Engineer: The target is a Lin0512 family protein from Thermodesulfobium: MKKRLLIEMGMGVDQHGQSPTKAAIKAIKNAIQNVYITGLIEIFNVKNLSEIEIVAELALPHPAEVNIEEVKKAFPIQGNIEVIVKEGGMSIRALKIEELKDISNEIIICCAAVSVFVNVN

The starting antibody Fv, numbered sequentially along each chain, is: VH: EVQLVESGGGLVQPGGSLRLSCAASGFTFVGVILHWVRQAPGKGLEWVASINKLDGDKYYADSVKGRFTISADTSKNTAYLQMNSLRAEDTAVYYCARQKDNALLYWGQGTLVTVSS VL: DIQMTQSPSSLSASVGDRVTITCRASQRSSSSYRLAWYQQKPGKAPKLLIYSFDILQSGVPSRFSGSRSGTDFTLTISSLQPEDFATYYCQQYYGSDVYTFGQGTKVEIK

Computed backbone of the complex, before any changes:
């Protein structure tokens, strides 16, 4: 029986205008930084990580530019990971600074919601 | 193995109603997004409706809004499409599909609905 | 209001040919969030080939590939095989679980 164990929220910012993917990865890392994946194995007697399912919802500017496979690598497990992208977050205009290797004057903020599901007997 | 099986299709008169069922096995409706997609004879695919079990939201194509209702019963592991005020142009094979990674990965085999006098 | 225009509507090709099918998104929409390609054989449900513009679904032969340039999306079959006789659809995802399909491209093999 599959149950949602938890949902965690996160935010990620890309200040150099370079990558919606980087903002998404930061948002996911922010969301999962306090998640105890090892504890899930112990508490629910999960025999392997493939019994854990993750659904990550990403809201950000330029969702078509997100590399979903790179985003999946931000998770500490190789189980079933689904990433859903949608329009949201914030796009803020700021000064373009060449010394910081800015590509545009756009600052991108991504919001993430990460749901973790486990199958329990 | 993930499986979707549609049922409830048949012949119905214009203005009539019909309820389609989509029985799922190999997964539950917890945290998934389900879709109905139809295909008129000899025509292309047309998206009809979706239900998002993460938040409960439902969406419909303009051609069916107000006439069709998507739902899901987690206890029976079955999704439904209630079709009211049916028209000849609703004649199609109706597929149930499960979303994965922003695409429709798992499909049923379809059930035929014919709206004719 | 997003529309997908798929071309050609049909084509005929020989085994071994390189086949290209194009799908174009409406310019009136916000950007397409994701695009997928499906294969459908007569009497069967559609089968996912490519998702997220250019990612090959597991179990799909490597002769299939996807690409994008702006609002133009392309499915390529590098060397057509007899089992590739089918109709191909693009499908756009552009928000909150709303999908739009192209009109389809029928590929005939002689």
């Amino acid at each position: 029986m599959k149950k949602r164990l938890l949902i965690e929220m996160g935010m990620g910012v890309d200040q150099h205008g370079q990558s919606p993917t980087k903002a998404a990865i930061k948002a996911i890392k922010n969301a999962i930084q306090n998640v105890y994946i090892t504890g899930l194995i112990e508490i629910f007697n999960v025999k392997n990580l493939s019994e854990i399912e993750i659904v990550a919802e990403l809201a950000l500017p330029h969702p078509a530019e997100v590399n979903i496979e790179e985003v999946k690598k931000a998770f500490p497990i190789q189980g079933n990971i689904e990433v859903i992208v949608k329009e949201g977050g914030m796009s803020i205009r700021a000064l373009k600074i060449e010394e910081l290797k800015d590509i545009s004057n756009e600052i991108i903020i991504c919001c993430a919601a990460v749901s973790v599901f486990v199958n329990v007997n | 193995e993930v499986q979707l099986v549609e049922s409830g299709g048949g012949l119905v008169q214009p203005g009539g109603s019909l309820r389609l069922s989509c029985a799922a096995s190999g997964f539950t409706f917890v945290g998934v997004i389900l879709h109905w997609v139809r295909q008129a004879p000899g025509k292309g695919l047309e998206w009809v409706a979706s239900i998002n079990k993460l938040d409960g939201d439902k969406y419909y194509a303009d051609s069916v809004k107000g006439r069709f209702t998507i739902s899901a019963d987690t206890s029976k592991n079955t999704a439904y499409l209630q079709m009211n005020s049916l028209r000849a142009e609703d004649t199609a094979v109706y597929y149930c599909a499960r979303q994965k990674d922003n695409a429709l990965l798992y499909w049923g085999q379809g059930t035929l609905v014919t709206v004719s006098s | 209001d997003i529309q997908m225009t798929q071309s050609p509507s049909s084509l005929s090709a020989s085994v071994g040919d390189r086949v290209t099918i194009t799908c174009r998104a409406s310019q009136r929409s916000s950007s397409s969030y994701r695009l997928a390609w499906y294969q459908q054989k007569p009497g069967k449900a559609p089968k996912l080939l490519i998702y997220s513009f250019d990612i090959l679904q597991s179990g799909v032969p490597s002769r299939f590939s996807g690409s994008r340039s702006g609002t133009d999306f392309t499915l390529t079959i590098s060397s057509l095989q007899p089992e590739d006789f089918a109709t191909y659809y693009c499908q756009q995802y552009y928000g909150s679980d709303v999908y739009t399909f192209g009109q389809g491209t029928k590929v005939e093999i002689k």

Analyst: All structures and binding effects here are computed, not measured.

Engineer: Up, down or flat: how does VH G31→L/VL Y33→K affect binding?

Analyst: Up, by prediction, so it becomes the running best. In CDR-H1, L31 loses glycine's faint contact with target V55 and F117. In CDR-L1, Y33 rests against target P63, K86 and E87, whereas K33 only grazes N67. The pose shifts: VH V30 moves its backbone hydrogen bond from target K2 to E53, and VH V32 settles against target V55. That reseating may explain the gain.

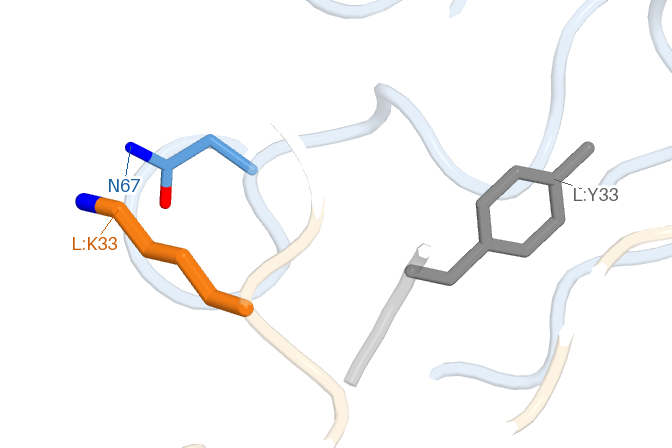
VL Y33→K near target N67, with the old binder laid onto the new pose, the old side chain gray, the new one orange and target residues blue. Only one of the repeated predictions is pictured each time, with dashes for its possible hydrogen bonds; the text goes by what most predictions agree on, which may be fewer bonds.

Engineer: Does VH V30→D/VH K100→H/VL S32→L make a better or a worse binder?

Analyst: A far worse one is predicted, with no reliable pose. In the running best, VH V30 lies against target E53 and F117, VH K100 forms a salt bridge with target E82, and VL S32 brushes target A64. An acid beside E53 and a weakened charge pair are plausible costs.

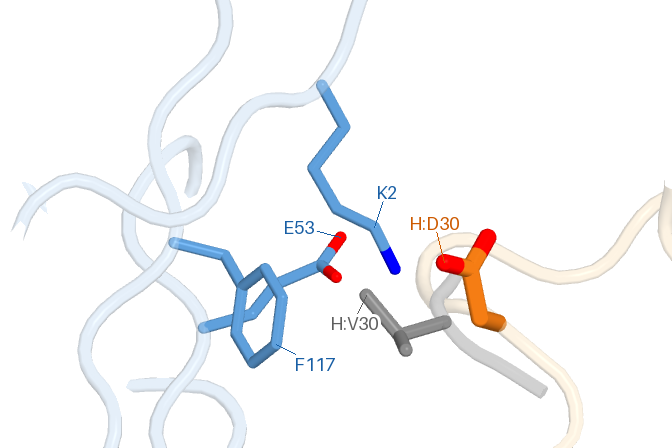
VH V30→D with target K2, E53 and F117.

Engineer: Is VH T28→D/VH I33→V/VL R34→W worth making?

Analyst: Probably not; predicted binding falls sharply. VH position 28 still only skims target K2, and the shorter VH V33 nearly loses target I84. VL R34 hydrogen-bonds to the target backbone at P63 and V66, while tryptophan does so at P63 and A64. Target E82 gains a salt bridge with VH R98 but loses its bonds to VH K100 and D101. No single mutation can be blamed.

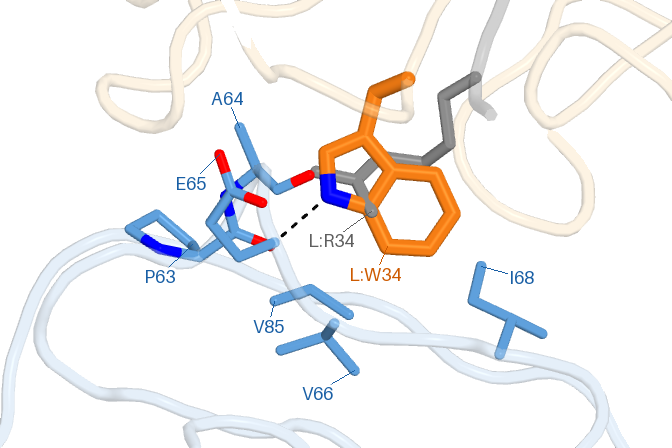
VL R34→W with target P63, A64, V66 and I68.

Engineer: Is VH N52→F/VL R34→W neutral for binding?

Analyst: No, it is predicted to be highly detrimental. Phenylalanine cannot make the hydrogen bond that N52 in CDR-H2 gives target E57, and tryptophan replaces an arginine bonded to the target backbone. Without a trustworthy pose, contacts cannot explain the size of the loss.

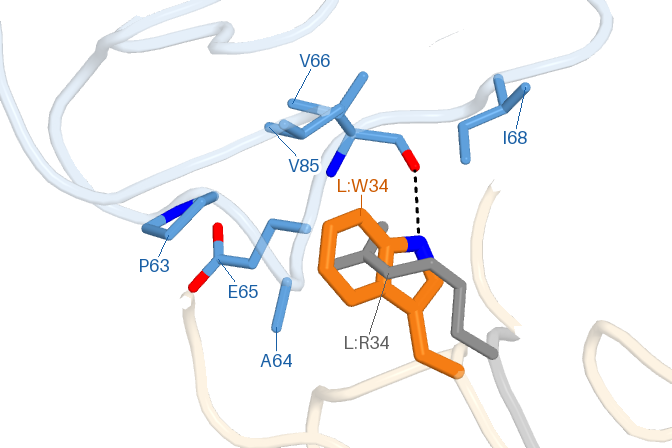
VL R34→W beside target P63, A64, V66 and I68.

Engineer: Does binding go up, go down or stay flat with VH K100→D/VL Y94→W?

Analyst: Far down in the prediction, and the pose is uncertain. In CDR-H3, aspartate puts a negative charge where lysine pairs with target E82, probably turning attraction into repulsion. Y94 in CDR-L3 leans on target A64, and the larger ring's effect there is unknown.

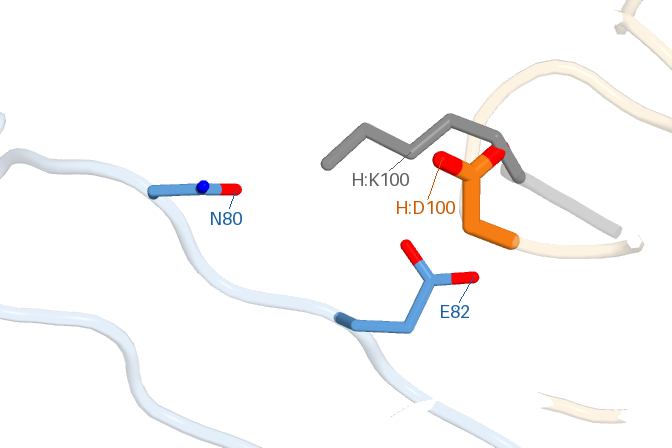
VH K100→D near target N80 and E82, with the mutant laid onto the earlier design's pose.

Engineer: Better or worse with VH K100→H/VH D101→Q/VL S32→L?

Analyst: Worse, as modelled. The salt bridges from VH K100 to target E82 and from VH D101 to target K72 become ordinary hydrogen bonds, while Q101 keeps the backbone bond to E82. VL L32 fits against target A64 more fully than serine does, but apparently cannot make up for the charges lost from CDR-H3.

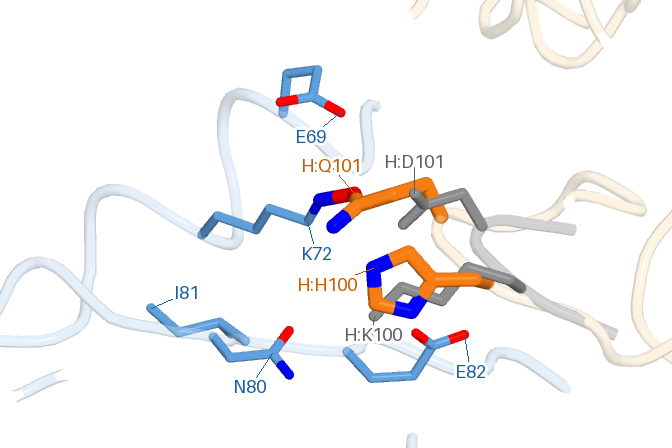
VH K100→H/VH D101→Q with target E69, K72 and E82.

Engineer: I'm considering VH T28→D/VL S29→D/VL D97→Q. Worth it?

Analyst: Probably, yes. A gain is predicted, and this becomes the running best. VH D28 turns a faint contact with target K2 into a backbone hydrogen bond, and VL S96 now meets target I84 and bonds to the V85 backbone. VL position 97 has no stable contact before or after. VL position 29, previously free, brings its new acid near target E65, a likely repulsion that the gains seem to outweigh.

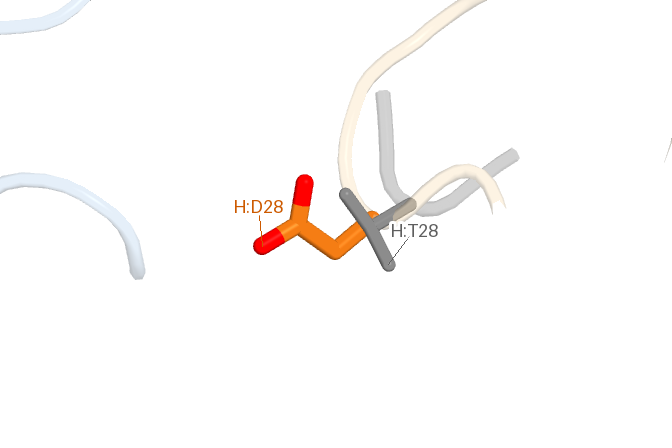
VH T28→D, with no target residue close enough to be drawn.

Engineer: Is VH D55→S/VH R98→W/VL S96→N a neutral change?

Analyst: No, it is computed to be beneficial and becomes the running best. VH D55 pairs with target K86 but sits near target E57. Serine only brushes them, so relief from repulsion may outweigh the lost salt bridge. VH W98 loses arginine's marginal contact with target E53. VL N96 lets go of target I84 and V85 and just grazes E87, but VL Y93 takes up packing and backbone bonding at V85. The like-charge contact between VL D29 and target E65 also disappears.

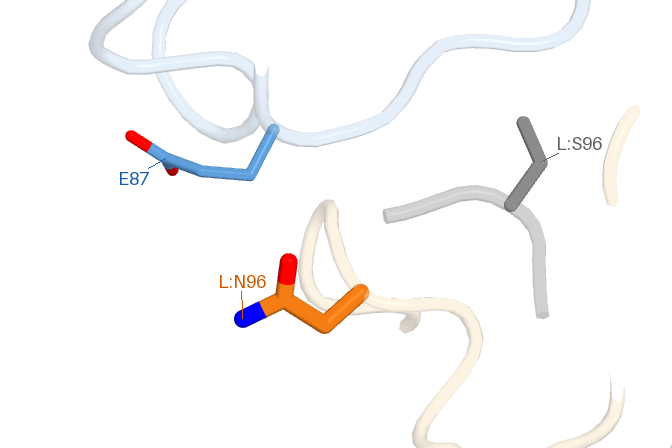
VL S96→N near target E87, with the old binder laid onto the new pose.

Engineer: Up, down or flat for VH V30→D/VH I33→V/VH Q99→S?

Analyst: Steeply down, by prediction. VH D30 keeps the backbone bond to target E53, but loses valine's packing against K2, E53 and F117 and sets acid beside acid. VH V33 still meets target I84, and VH position 99 stays marginal at target E82. Bonds from VH N102 and VL R34 to the target backbone at V83 and P63 also go. The aspartate is the likeliest cause, though it is not tested alone.

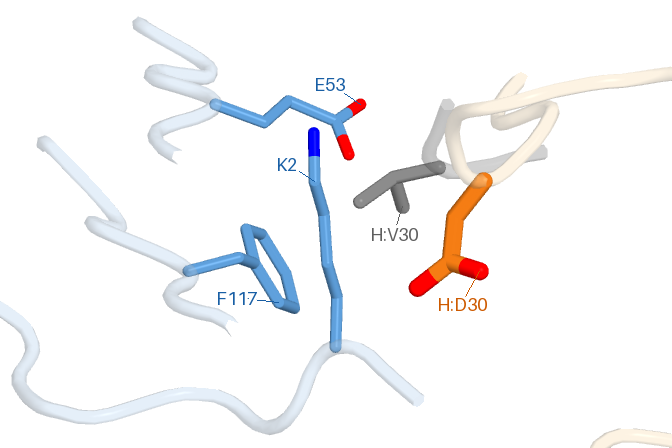
VH V30→D beside target K2, E53 and F117.

Engineer: Is the binder better or worse with VH N52→F/VH S55→E/VL S31→K?

Analyst: It is expected to be worse. VH F52 trades a hydrogen bond to target E57 for packing against E57 and I84, while VH E55 returns a negative charge to that neighbourhood. VH V32 and L54 lose their packing with target I84 and E57, respectively. VL K31 meets target E65 more closely than serine does, apparently too little to compensate.

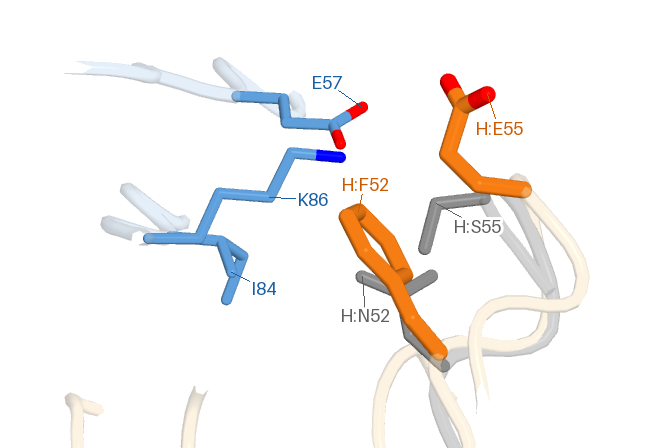
VH N52→F/VH S55→E with target E57, I84 and K86.

Engineer: Would VH L54→R/VL Y93→M/VL G95→F be worthwhile?

Analyst: Probably not; binding is predicted to fall. L54 in CDR-H2 covers target V55, E57 and F117. Arginine pairs with E57 and bonds to target S115, but gives up that largely nonpolar fit and approaches the positive target R4. VL M93 loses tyrosine's hold on target V85, while VL F95 swaps glycine's scattered light contacts for packing against target A64. Either lost anchor could account for the drop.

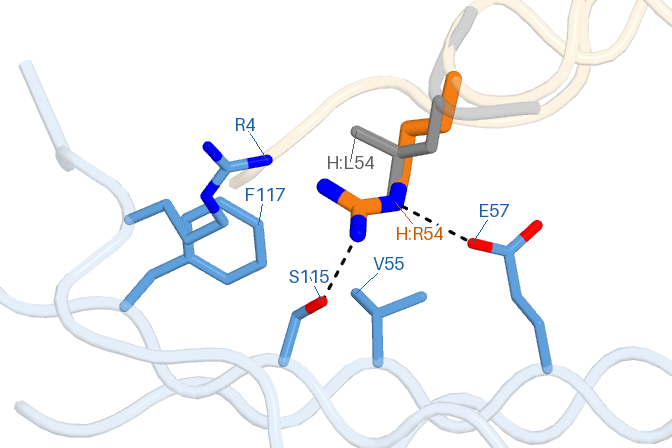
VH L54→R with target R4, V55, E57, S115 and F117.

Engineer: Is VH L54→K/VL S32→Y/VL I55→V neutral?

Analyst: No, the predicted loss is large. VH K54 also loses leucine's packing and sits near target R4, this time without a salt bridge. VL Y32 and V55 lose faint contacts with target A64 and E69, and VL Y93 leaves target V85. Positive charge seems poorly suited to VH position 54.

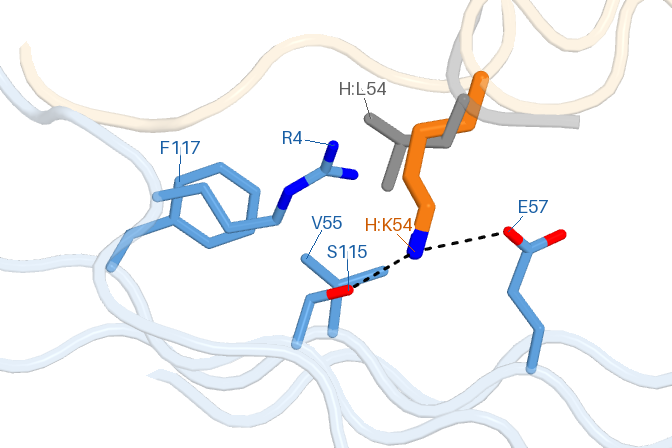
VH L54→K with target R4, V55, E57 and F117.

Engineer: Is VL S31→K/VL R34→W up, down or flat?

Analyst: About flat in the prediction, so the running best stays. VL W34 gives up arginine's bonds to the target backbone at P63, A64 and V66, but keeps the packing against A64 and I68 and adds V85. VL K31 firms up a light contact with target E65. Packing may offset the lost bonds, so the earlier drops with this tryptophan may reflect its companion mutations or the earlier design.

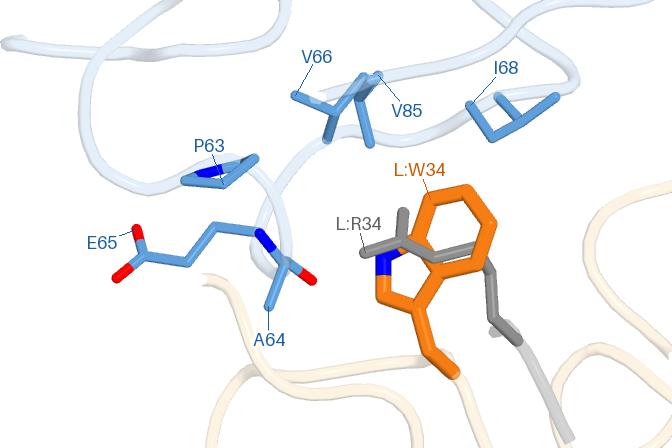
VL R34→W with target P63, A64, V66, I68 and V85.

Engineer: Does VH D28→N/VH V30→I/VH S55→E give a better or a worse binder?

Analyst: A worse one, as computed. VH N28 loses the backbone bond to target K2. VH I30 keeps valine's contacts with target E53 and F117, but not K2. VH E55 gains a salt bridge with target K86 while pressing its charge against target E57. A looser hold on K2 and renewed repulsion are both plausible causes.

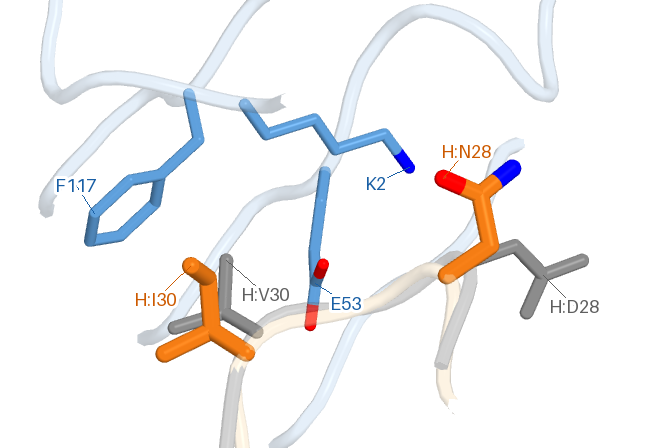
VH D28→N/VH V30→I with target K2, E53 and F117.

Engineer: Which design is best overall?

Analyst: The one carrying VH T28→D/G31→L/D55→S/R98→W and VL S29→D/Y33→K/S96→N/D97→Q. It is predicted to bind far better than the start, with a confidently modelled interface: VH: EVQLVESGGGLVQPGGSLRLSCAASGFDFVLVILHWVRQAPGKGLEWVASINKLSGDKYYADSVKGRFTISADTSKNTAYLQMNSLRAEDTAVYYCAWQKDNALLYWGQGTLVTVSS VL: DIQMTQSPSSLSASVGDRVTITCRASQRDSSSKRLAWYQQKPGKAPKLLIYSFDILQSGVPSRFSGSRSGTDFTLTISSLQPEDFATYYCQQYYGNQVYTFGQGTKVEIK

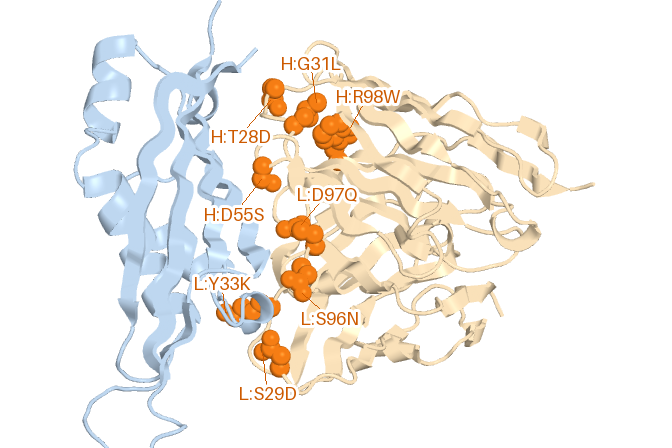
The final complex, with the target pale blue, the binder pale orange and side chains that differ from the start as orange spheres.

Engineer: What does this target want from a binder?

Analyst: The mutations come in groups, so each preference is an inference. The predictions favor nonpolar side chains at VH V30, V32, I33 and L54, covering target V55, I84 and F117. They also favor keeping the CDR-H3 charges: VH D101 pairs with target K72, and VH K100 pairs with target E82 in earlier poses. Near target E57, they favor neutral polar residues such as VH N52 and S55, leaving VH D57 to pair with target K86.

The target's exposed backbone takes hydrogen bonds from VH N102 at V83, from VL Y93 and Q97 at V85, and from VL R34 at P63, A64 and V66, although tryptophan there is tolerated in one mutant. The predictions favor avoiding acids at VH 30, 55 and 100, each near a target glutamate, as well as phenylalanine at VH 52 and positive charge at VH 54, beside target R4.